# Substitutions in a minibinder against *Perkinsus olseni* hydroxyacylglutathione hydrolase

The site on this hydroxyacylglutathione hydrolase from *Perkinsus olseni* combines aromatic and aliphatic side chains, many on β-strands, with the polar backbone of neighboring loops. A binder, here a 68-residue minibinder, faces the problem of displacing water from such a surface without leaving polar groups unpaired. All structures and binding outcomes described here are computed, not measured.

Target sequence: MMDGLDKAVEGGDEFKFGDLTVKVYDLPGHTRGHVGYHFPEANAFFCGDTLFVLGCGRMFEGTKGQFWSTLQKIRGLPKDTVMFCAHEYSQSNAKFARYVDPTNECLKTASDVITDMRSRGEATVPSMLADELLCNPFLRVEDEAIQKRAAELTKTQAHDLSDVFAQVRLLKDSF

Starting binder: MSDKELLRKLAKSFVKYEYSDDGSDDSKEHYKEFISIFKEFSEDNREILIKIFEDNGFSTFKDDYEKQ

A model of the two together, with the target as the first chain:
């Protein structure tokens, strides 16, 4: 029965997809009503405009607290989750990521791989969450080097992690 | 092919289509592949997939598919 799909889906909903389970996550931040879809048996998460390879969406309708909370939900997924996002922004995102996290060797390697793939016309989506956790600055705001760098570049102090997220987002918006 | 494998195959074919040049021969080939995989799902599962892909950037998917 497809009753749940005749209605707006919301975070916490679960339903069957053949032999698979689909779990719906509320992902406010980019837009207020955005949702993501987790297929745990397929190790797949469809996140739309919330998270990109090495980036995240702009804050159009949400607050920094909401968006950071949303990203914490994504960080909580199994590390072998394959992330499907909406757009191929990886080269641009890698340039910014290296600007705010310049000493991250895993990021340098990821950036080189992305450049090589894009030179051959190959898509960089999907990416693995494990890799995003190591390289994506929007998922790494607990990192002391990023916190220092963001404070230096914005000339502002962060009082919590959502502040650090907002500093990084602001830097990306002006980059 | 298992539902897991079919779903991952569908998602990867969508990515190929989404990132090809609009109106190119490659774009048309990737769309045909995506649609052929999509049609292997049941009607109920296809409605779920339409919702997912429209939420994930393919906002005209249902309209485009129904015109075929």
């Amino acid at each position: 029965m497809m009753d749940g799909l005749d209605k707006a889906v919301e975070g916490g909903d679960e339903f069957k997809f053949g032999d698979l389970t689909v779990k719906v996550y509320d992902l406010p931040g980019h837009t207020r009503g955005h949702v993501g879809y987790h297929f745990p048996e397929a190790n797949a998460f469809f996140c739309g405009d919330t998270l990109f390879v090495l980036g995240c969406g702009r804050m159009f309708e949400g607050t920094k607290g909401q968006f950071w909370s949303t990203l914490q939900k994504i960080r909580g997924l199994p590390k072998d989750t394959v992330m499907f996002c909406a757009h191929e922004y990886s080269q641009s995102n890698a340039k910014f990521a290296r600007y705010v996290d310049p000493t991250n060797e895993c990021l340098k390697t990821a950036s080189d791989v992305i450049t090589d793939m894009r030179s051959r016309g190959e898509a960089t989506v999907p990416s693995m969450l494990a890799d995003e956790l190591l390289c994506n600055p929007f998922l790494r705001v607990e990192d002391e080097a990023i916190q220092k760098r963001a404070a230096e570049l914005t000339k502002t102090q962060a009082h919590d992690l959502s502040d650090v997220f907002a500093q990084v987002r602001l830097l990306k918006d002006s980059f | 092919m298992s539902d897991k494998e079919l779903l991952r195959k569908l998602a990867k074919s969508f990515v190929k289509y989404e990132y090809s040049d609009d109106g190119s021969d490659d774009s048309k080939e990737h769309y045909k592949e995506f649609i052929s995989i999509f049609k292997e799902f049941s009607e109920d599962n296809r409605e779920i997939l339409i919702k997912i892909f429209e939420d994930n950037g393919f906002s005209t998917f249902k309209d485009d598919y129904e015109k075929q």

Each step modifies the running best, initially the starting binder, and is compared with it. Substituted positions always belong to the binder.

## Step 1: L7R/E18M/N56M

In helix 1, L7 rests on target F39, and E18 grazes target A86 and H87. In helix 3, N56 contacts target F46 and hydrogen-bonds to the backbone of target C47 and G48. The model suggests that L7R/E18M/N56M leaves affinity far lower than before. No reliable pose emerges. A charge against an aromatic ring and the loss of a hydrogen-bonding amide are both plausible causes.

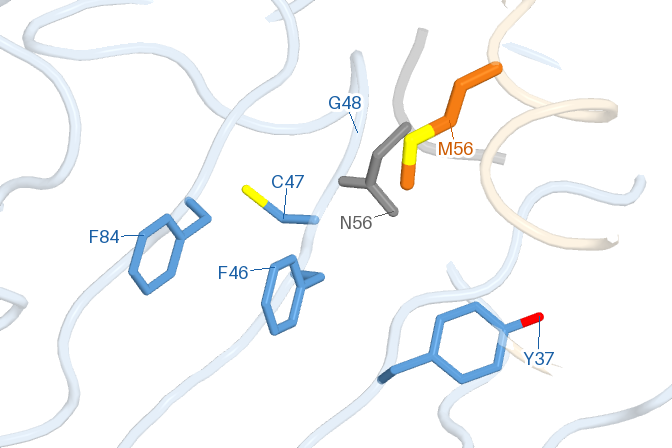
N56M, overlaid on the earlier pose, near target F46, C47 and G48, with the old side chain gray, the new one orange and target residues blue. In every panel, a dashed line is a polar contact in that particular model; the text counts only contacts that most of the models share.

## Step 2: E18R/N56Q

E18 again starts at the fringe of the interface, and N56 against target F46, C47 and G48. With E18R/N56Q under evaluation, the result is a tighter predicted binder, which becomes the running best. Q56 keeps target F46 and bonds to the backbone of target G48 and F84, while R18 has no stable partner. The longer amide may suit these backbone groups, although neither substitution is isolated here.

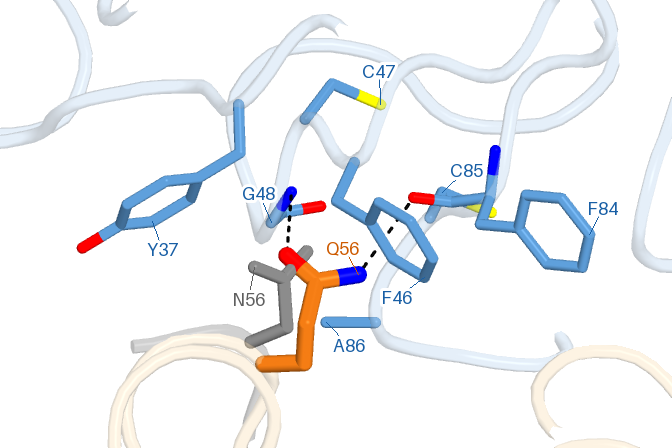
N56Q near target F46, G48 and F84.

## Step 3: N45V/K51A/I52M

In helix 3, N45 lies on target F17 and bonds to the backbone of target G18. K51 brushes target L5 and Y37, and I52 sits among target Y37, F39 and F46. Introduced into the binder, N45V/K51A/I52M gives a predicted affinity that is severely compromised. The model cannot place the variant with confidence. Valine cannot form a side-chain hydrogen bond, and flexible methionine may fit the aromatic cluster less well.

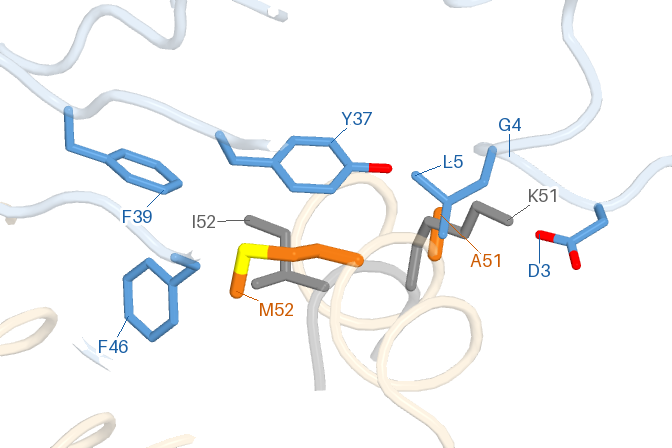
I52M and K51A near target L5, Y37, F39 and F46.

## Step 4: N45D

N45 spans the target F17 ring and G18 backbone. As a result of N45D, predicted affinity holds, and the running best is unchanged. D45 preserves both interactions, probably because aspartate closely matches asparagine in shape and can also accept a hydrogen bond.

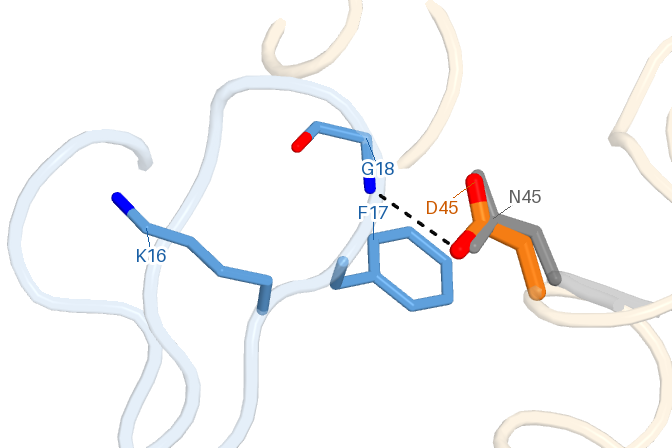
N45D beside target F17 and G18.

## Step 5: L7Y/Y19K/N45Y

L7 now contacts target F17, L20 and F39, Y19 bonds to the backbone of target A86, and N45 adjoins target F17 and G18. Predicted binding with L7Y/Y19K/N45Y worsens sharply. No dependable complex is obtained. The tyrosines may crowd the area around target F17, while lysine gives up an aromatic surface.

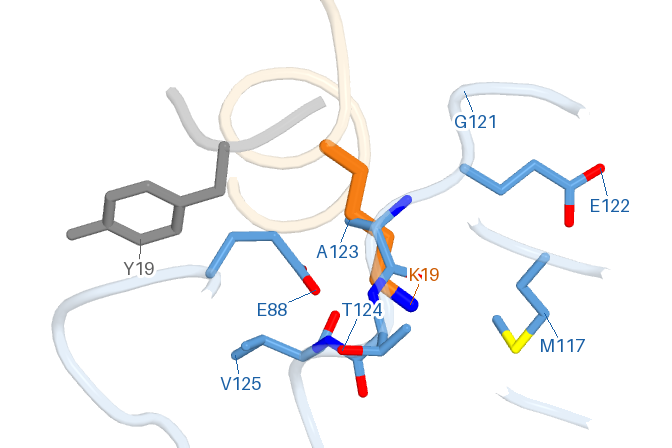
Y19K, overlaid on the earlier pose, near target E88, A123 and V125.

## Step 6: R18Q

R18 has no persistent contact with the target. Consider R18Q, which tends to worsen predicted binding and is not retained. Q18 only skims target A86, and binder L7 and V15 lose target L20 and F84, respectively. Direct contacts do not explain the preference for arginine, which may act through charge or helix positioning.

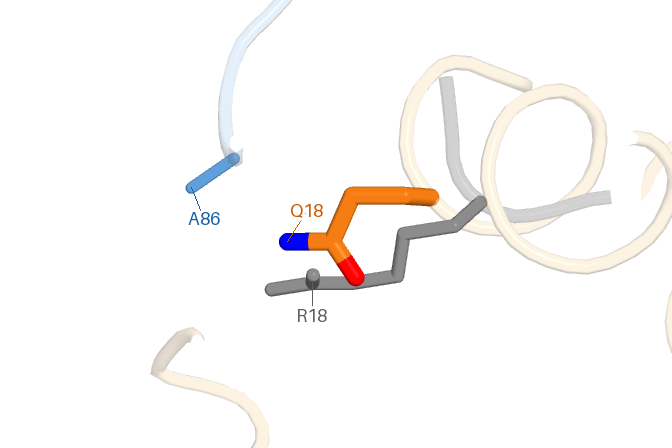
R18Q near target A86.

## Step 7: D55S

D55, in helix 3, lies against target Y37 and hydrogen-bonds to it. The model suggests that D55S leaves affinity lower than before. S55 makes only glancing contact with target H34 and Y37. Serine is probably too short to replace the carboxylate as a partner for the tyrosine hydroxyl.

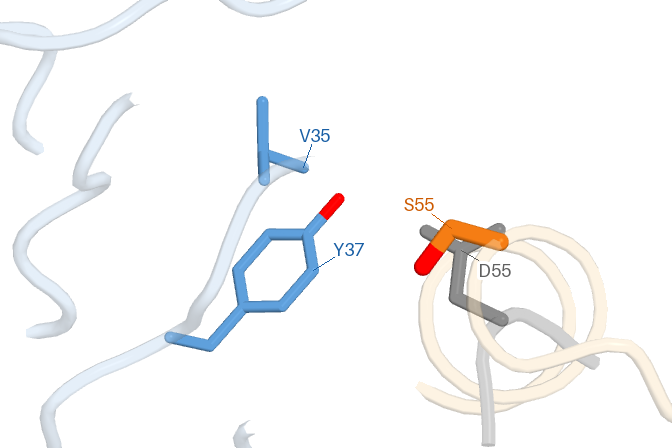
D55S near target V35 and Y37.

## Step 8: R8L

R8, in helix 1, hydrogen-bonds to the backbone of target A42. When R8L is evaluated, the result is a tighter predicted binder and the new running best. L8 loses that bond and only brushes target A42 and A44, so contacts alone do not explain the gain. Leucine may be cheaper to desolvate beside these alanines.

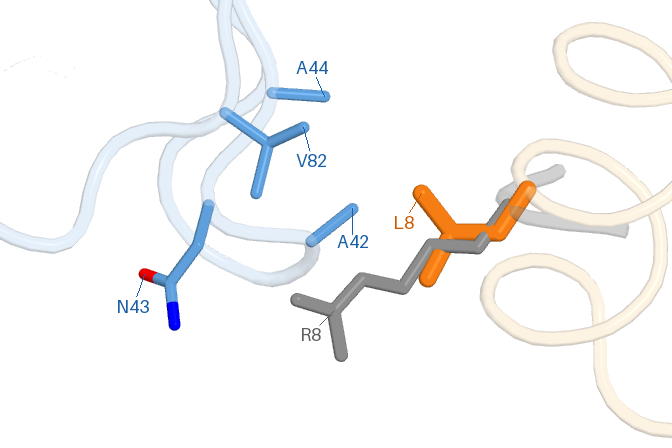
R8L near target A42 and A44.

## Step 9: F14Y/V15S/G23E

V15, in helix 1, touches target F84 and V125, whereas F14 and loop residue G23 have no lasting target contact. Introduced together, F14Y/V15S/G23E gives a predicted affinity that is conserved, and the running best stands. S15 retains target V125 but not F84, and Y14 and E23 remain unengaged. A small polar side chain thus seems acceptable at position 15.

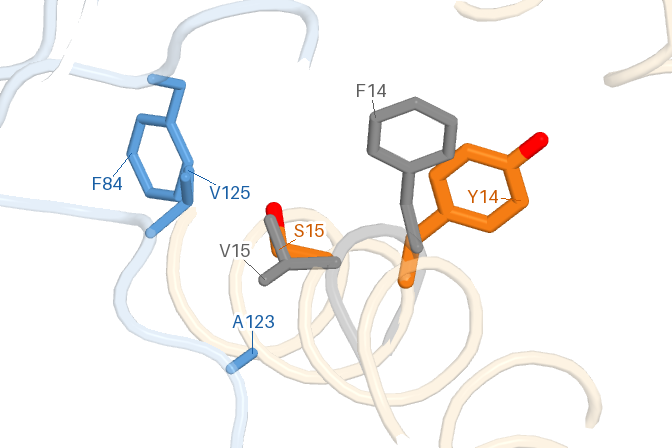
V15S and F14Y with target F84, A123 and V125.

## Step 10: A11R/F53H/D55R

A11, in helix 1, faces target F46 and F84. F53 grazes target F46, and D55 bonds to target Y37. As a result of A11R/F53H/D55R, predicted affinity decreases. R11 reaches the target C85 backbone, H53 contacts target F46, and R55 bonds to the backbone of target V9 and G33. These gains may not repay burying a charge among phenylalanines and losing the bond to target Y37.

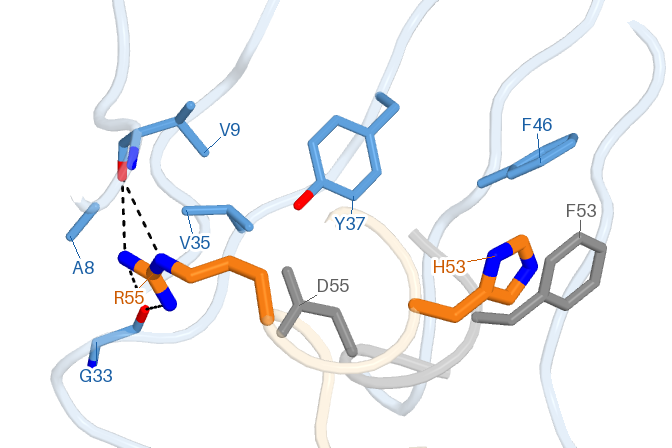
D55R and F53H near target V9, G33, Y37 and F46.

## Step 11: L8Q/E47Q/I52H

L8 lightly touches target A42 and A44, E47 brushes target L5, and I52 occupies the cluster of target Y37, F39 and F46. Modelled binding with L8Q/E47Q/I52H worsens greatly. The variant has no trustworthy pose. Polar histidine in the aromatic cluster is a likely contributor, though the glutamines cannot be excluded.

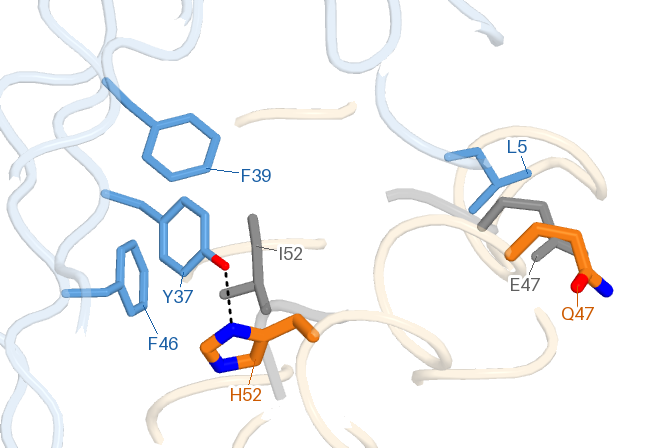
I52H and E47Q near target L5, Y37, F39 and F46.

## Step 12: D3E/A11F/Y19R

Binder D3 bonds to the backbone of target D19, despite their like charges, and touches target L20. A11 faces target F46 and F84, while Y19 bonds to the backbone of target A86 and H87. Consider D3E/A11F/Y19R, which strongly worsens predicted binding. E3 and R19 lose those bonds, moving to target G18 and to target E122 and A123, respectively. F11 adds target F39, A42 and A44, but binder I52 loses target F46, suggesting that the bulky ring displaces its neighbors.

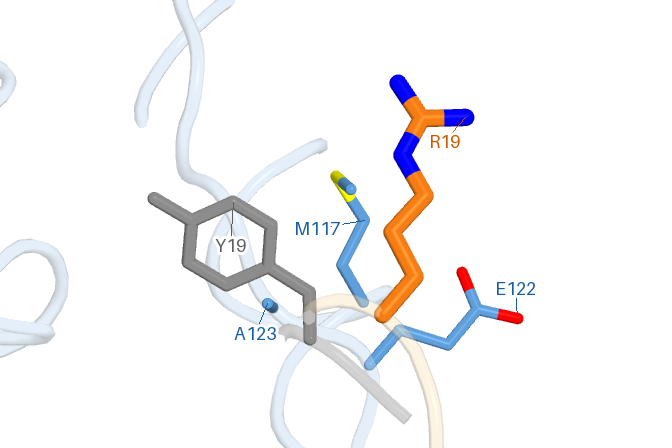
Y19R near target E122 and A123, with the old binder overlaid on the new pose.

## Step 13: V15G/N45K

V15 contacts target F84 and V125, and N45 bonds to the target G18 backbone. The model suggests that V15G/N45K leaves affinity lower than before. G15 merely grazes target A123, and K45 keeps target F17 without the hydrogen bond. Either the missing bond or the poor helix propensity of glycine could be responsible.

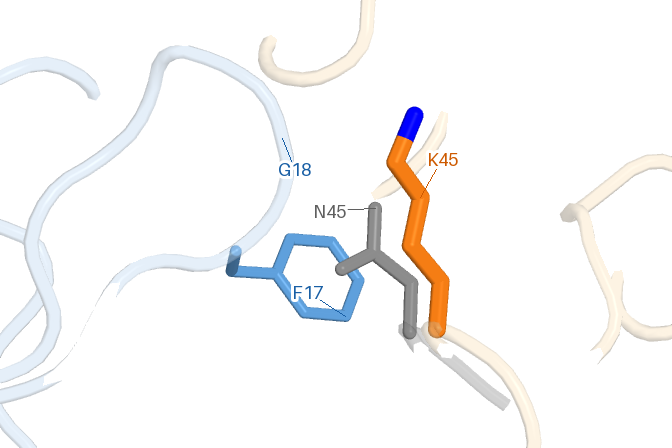
N45K beside target F17 and G18.

## Step 14: V15S/F38Y/K51Y

V15 lies against target F84 and V125, K51 touches target L5, and F38, in helix 2, has no regular target partner. Evaluation of V15S/F38Y/K51Y yields a tighter predicted binder, which is carried forward. Y51 covers target L5 and V9 and bonds to the V9 backbone. S15 keeps target V125, Y38 stays unengaged, and binder L8 and K12 gain target F84. Because V15S was part of the neutral step 9, K51Y is the likeliest source of the gain, but it is not tested alone.

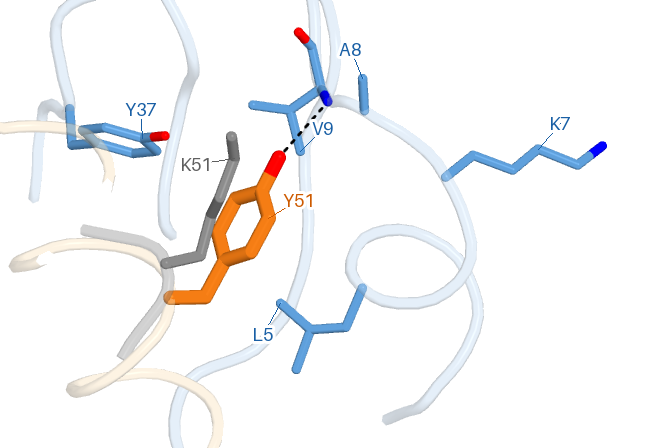
K51Y near target L5 and V9.

## Step 15: I48V/F53R/D55L

In helix 3, I48 bridges target L5 and F17, F53 skims target F46, and D55 bonds to target Y37. Introduced into the binder, I48V/F53R/D55L gives a predicted affinity that is heavily compromised. V48 loses target L5, and R53 finds no stable partner. L55 touches more of the target, including H34 and F46, but cannot hydrogen-bond to Y37. As in steps 7 and 10, losing that bond may contribute.

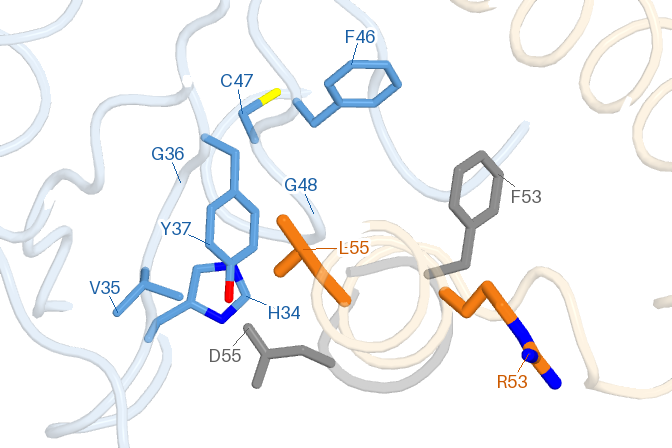
D55L and F53R near target H34, Y37 and F46.

## Step 16: Y19V

Y19 now bonds to the backbone of target C85, A86 and H87 and lies against target E88, A123 and V125. As a result of Y19V, predicted affinity decreases. V19 touches target E88, R118 and A123 without those bonds, and binder D21 loses its backbone bond to target G121. The reach and hydroxyl of tyrosine probably both matter.

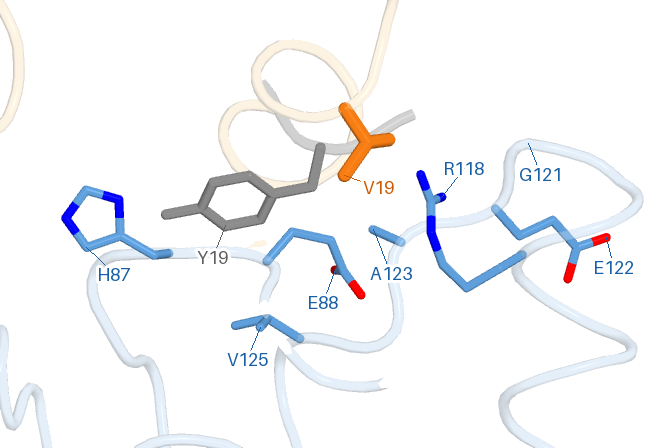
Y19V near target H87, E88, R118 and A123.

## Step 17: K12Q/F53L/F58V

K12, in helix 1, rests on target F84 and P126. F53 grazes target F46, and loop residue F58 contacts target A86. Predicted binding with K12Q/F53L/F58V worsens substantially. The new side chains keep the same partners, although binder Y19 and Y51 lose their bonds to target H87 and V9, respectively. Local contacts explain little here; the phenylalanines may support the binder's own fold.

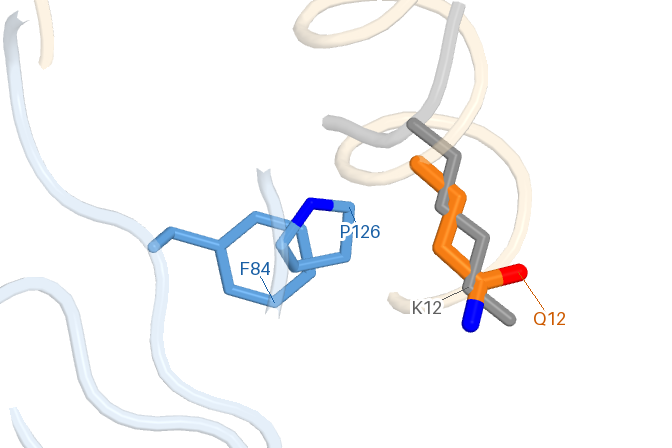
K12Q beside target F84 and P126.

## Step 18: K16R

K16, in helix 1, only brushes target A123. Consider K16R, which tends to leave predicted binding alone and is not adopted. R16 makes the same marginal contact, consistent with a peripheral position that accepts either basic residue.

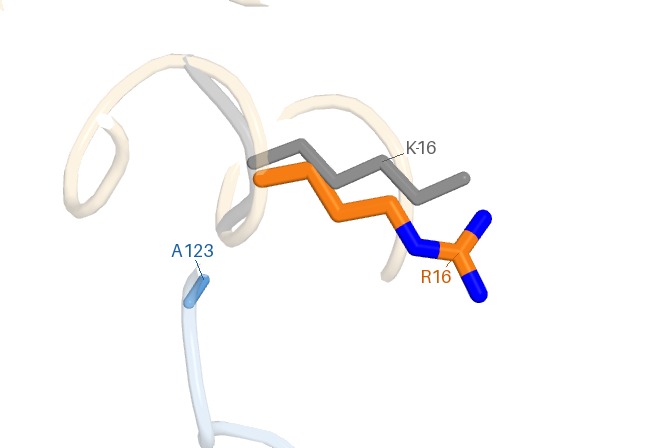
K16R near target A123.

## The resulting design

The overall best design comes from step 14 and carries R8L/V15S/E18R/F38Y/K51Y/N56Q. It is predicted to bind far better than the starting binder, with a confidently modelled interface.

Final binder: MSDKELLLKLAKSFSKYRYSDDGSDDSKEHYKEFISIYKEFSEDNREILIYIFEDQGFSTFKDDYEKQ

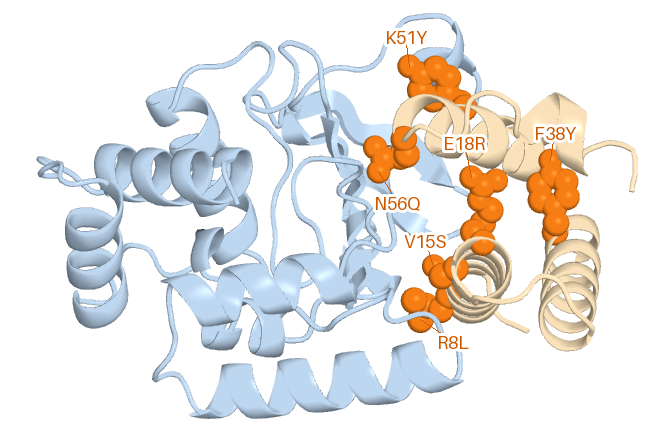
The final complex, with the target pale blue, the binder pale orange and side chains that differ from the start as orange spheres.

## What the target asks of a binder

The predictions favor a nonpolar center, with binder L7, A11, I48, L49 and I52 covering target F17, F39, F46 and F84, and leucine rather than arginine at position 8. Around it they favor polar groups of suitable reach: Y19 for the backbone of target C85 to H87, asparagine or aspartate at 45 for target G18, and D55 for target Y37. Y51 and Q56 also bond to the target backbone, although each arrived with other substitutions. Arginine is preferred to glutamine at 18 despite its lack of direct contact, while binder positions 14, 16 and 23 appear tolerant of the changes tried.

The predictions disfavor shortening Y19 or D55. Less certainly, since the evidence comes from combined substitutions, they disfavor charge or added bulk at 7 and 11, replacement of I52 or F53, and glycine at 15. Additional contacts are not expected to help in themselves, particularly when they come at the cost of an existing hydrogen bond.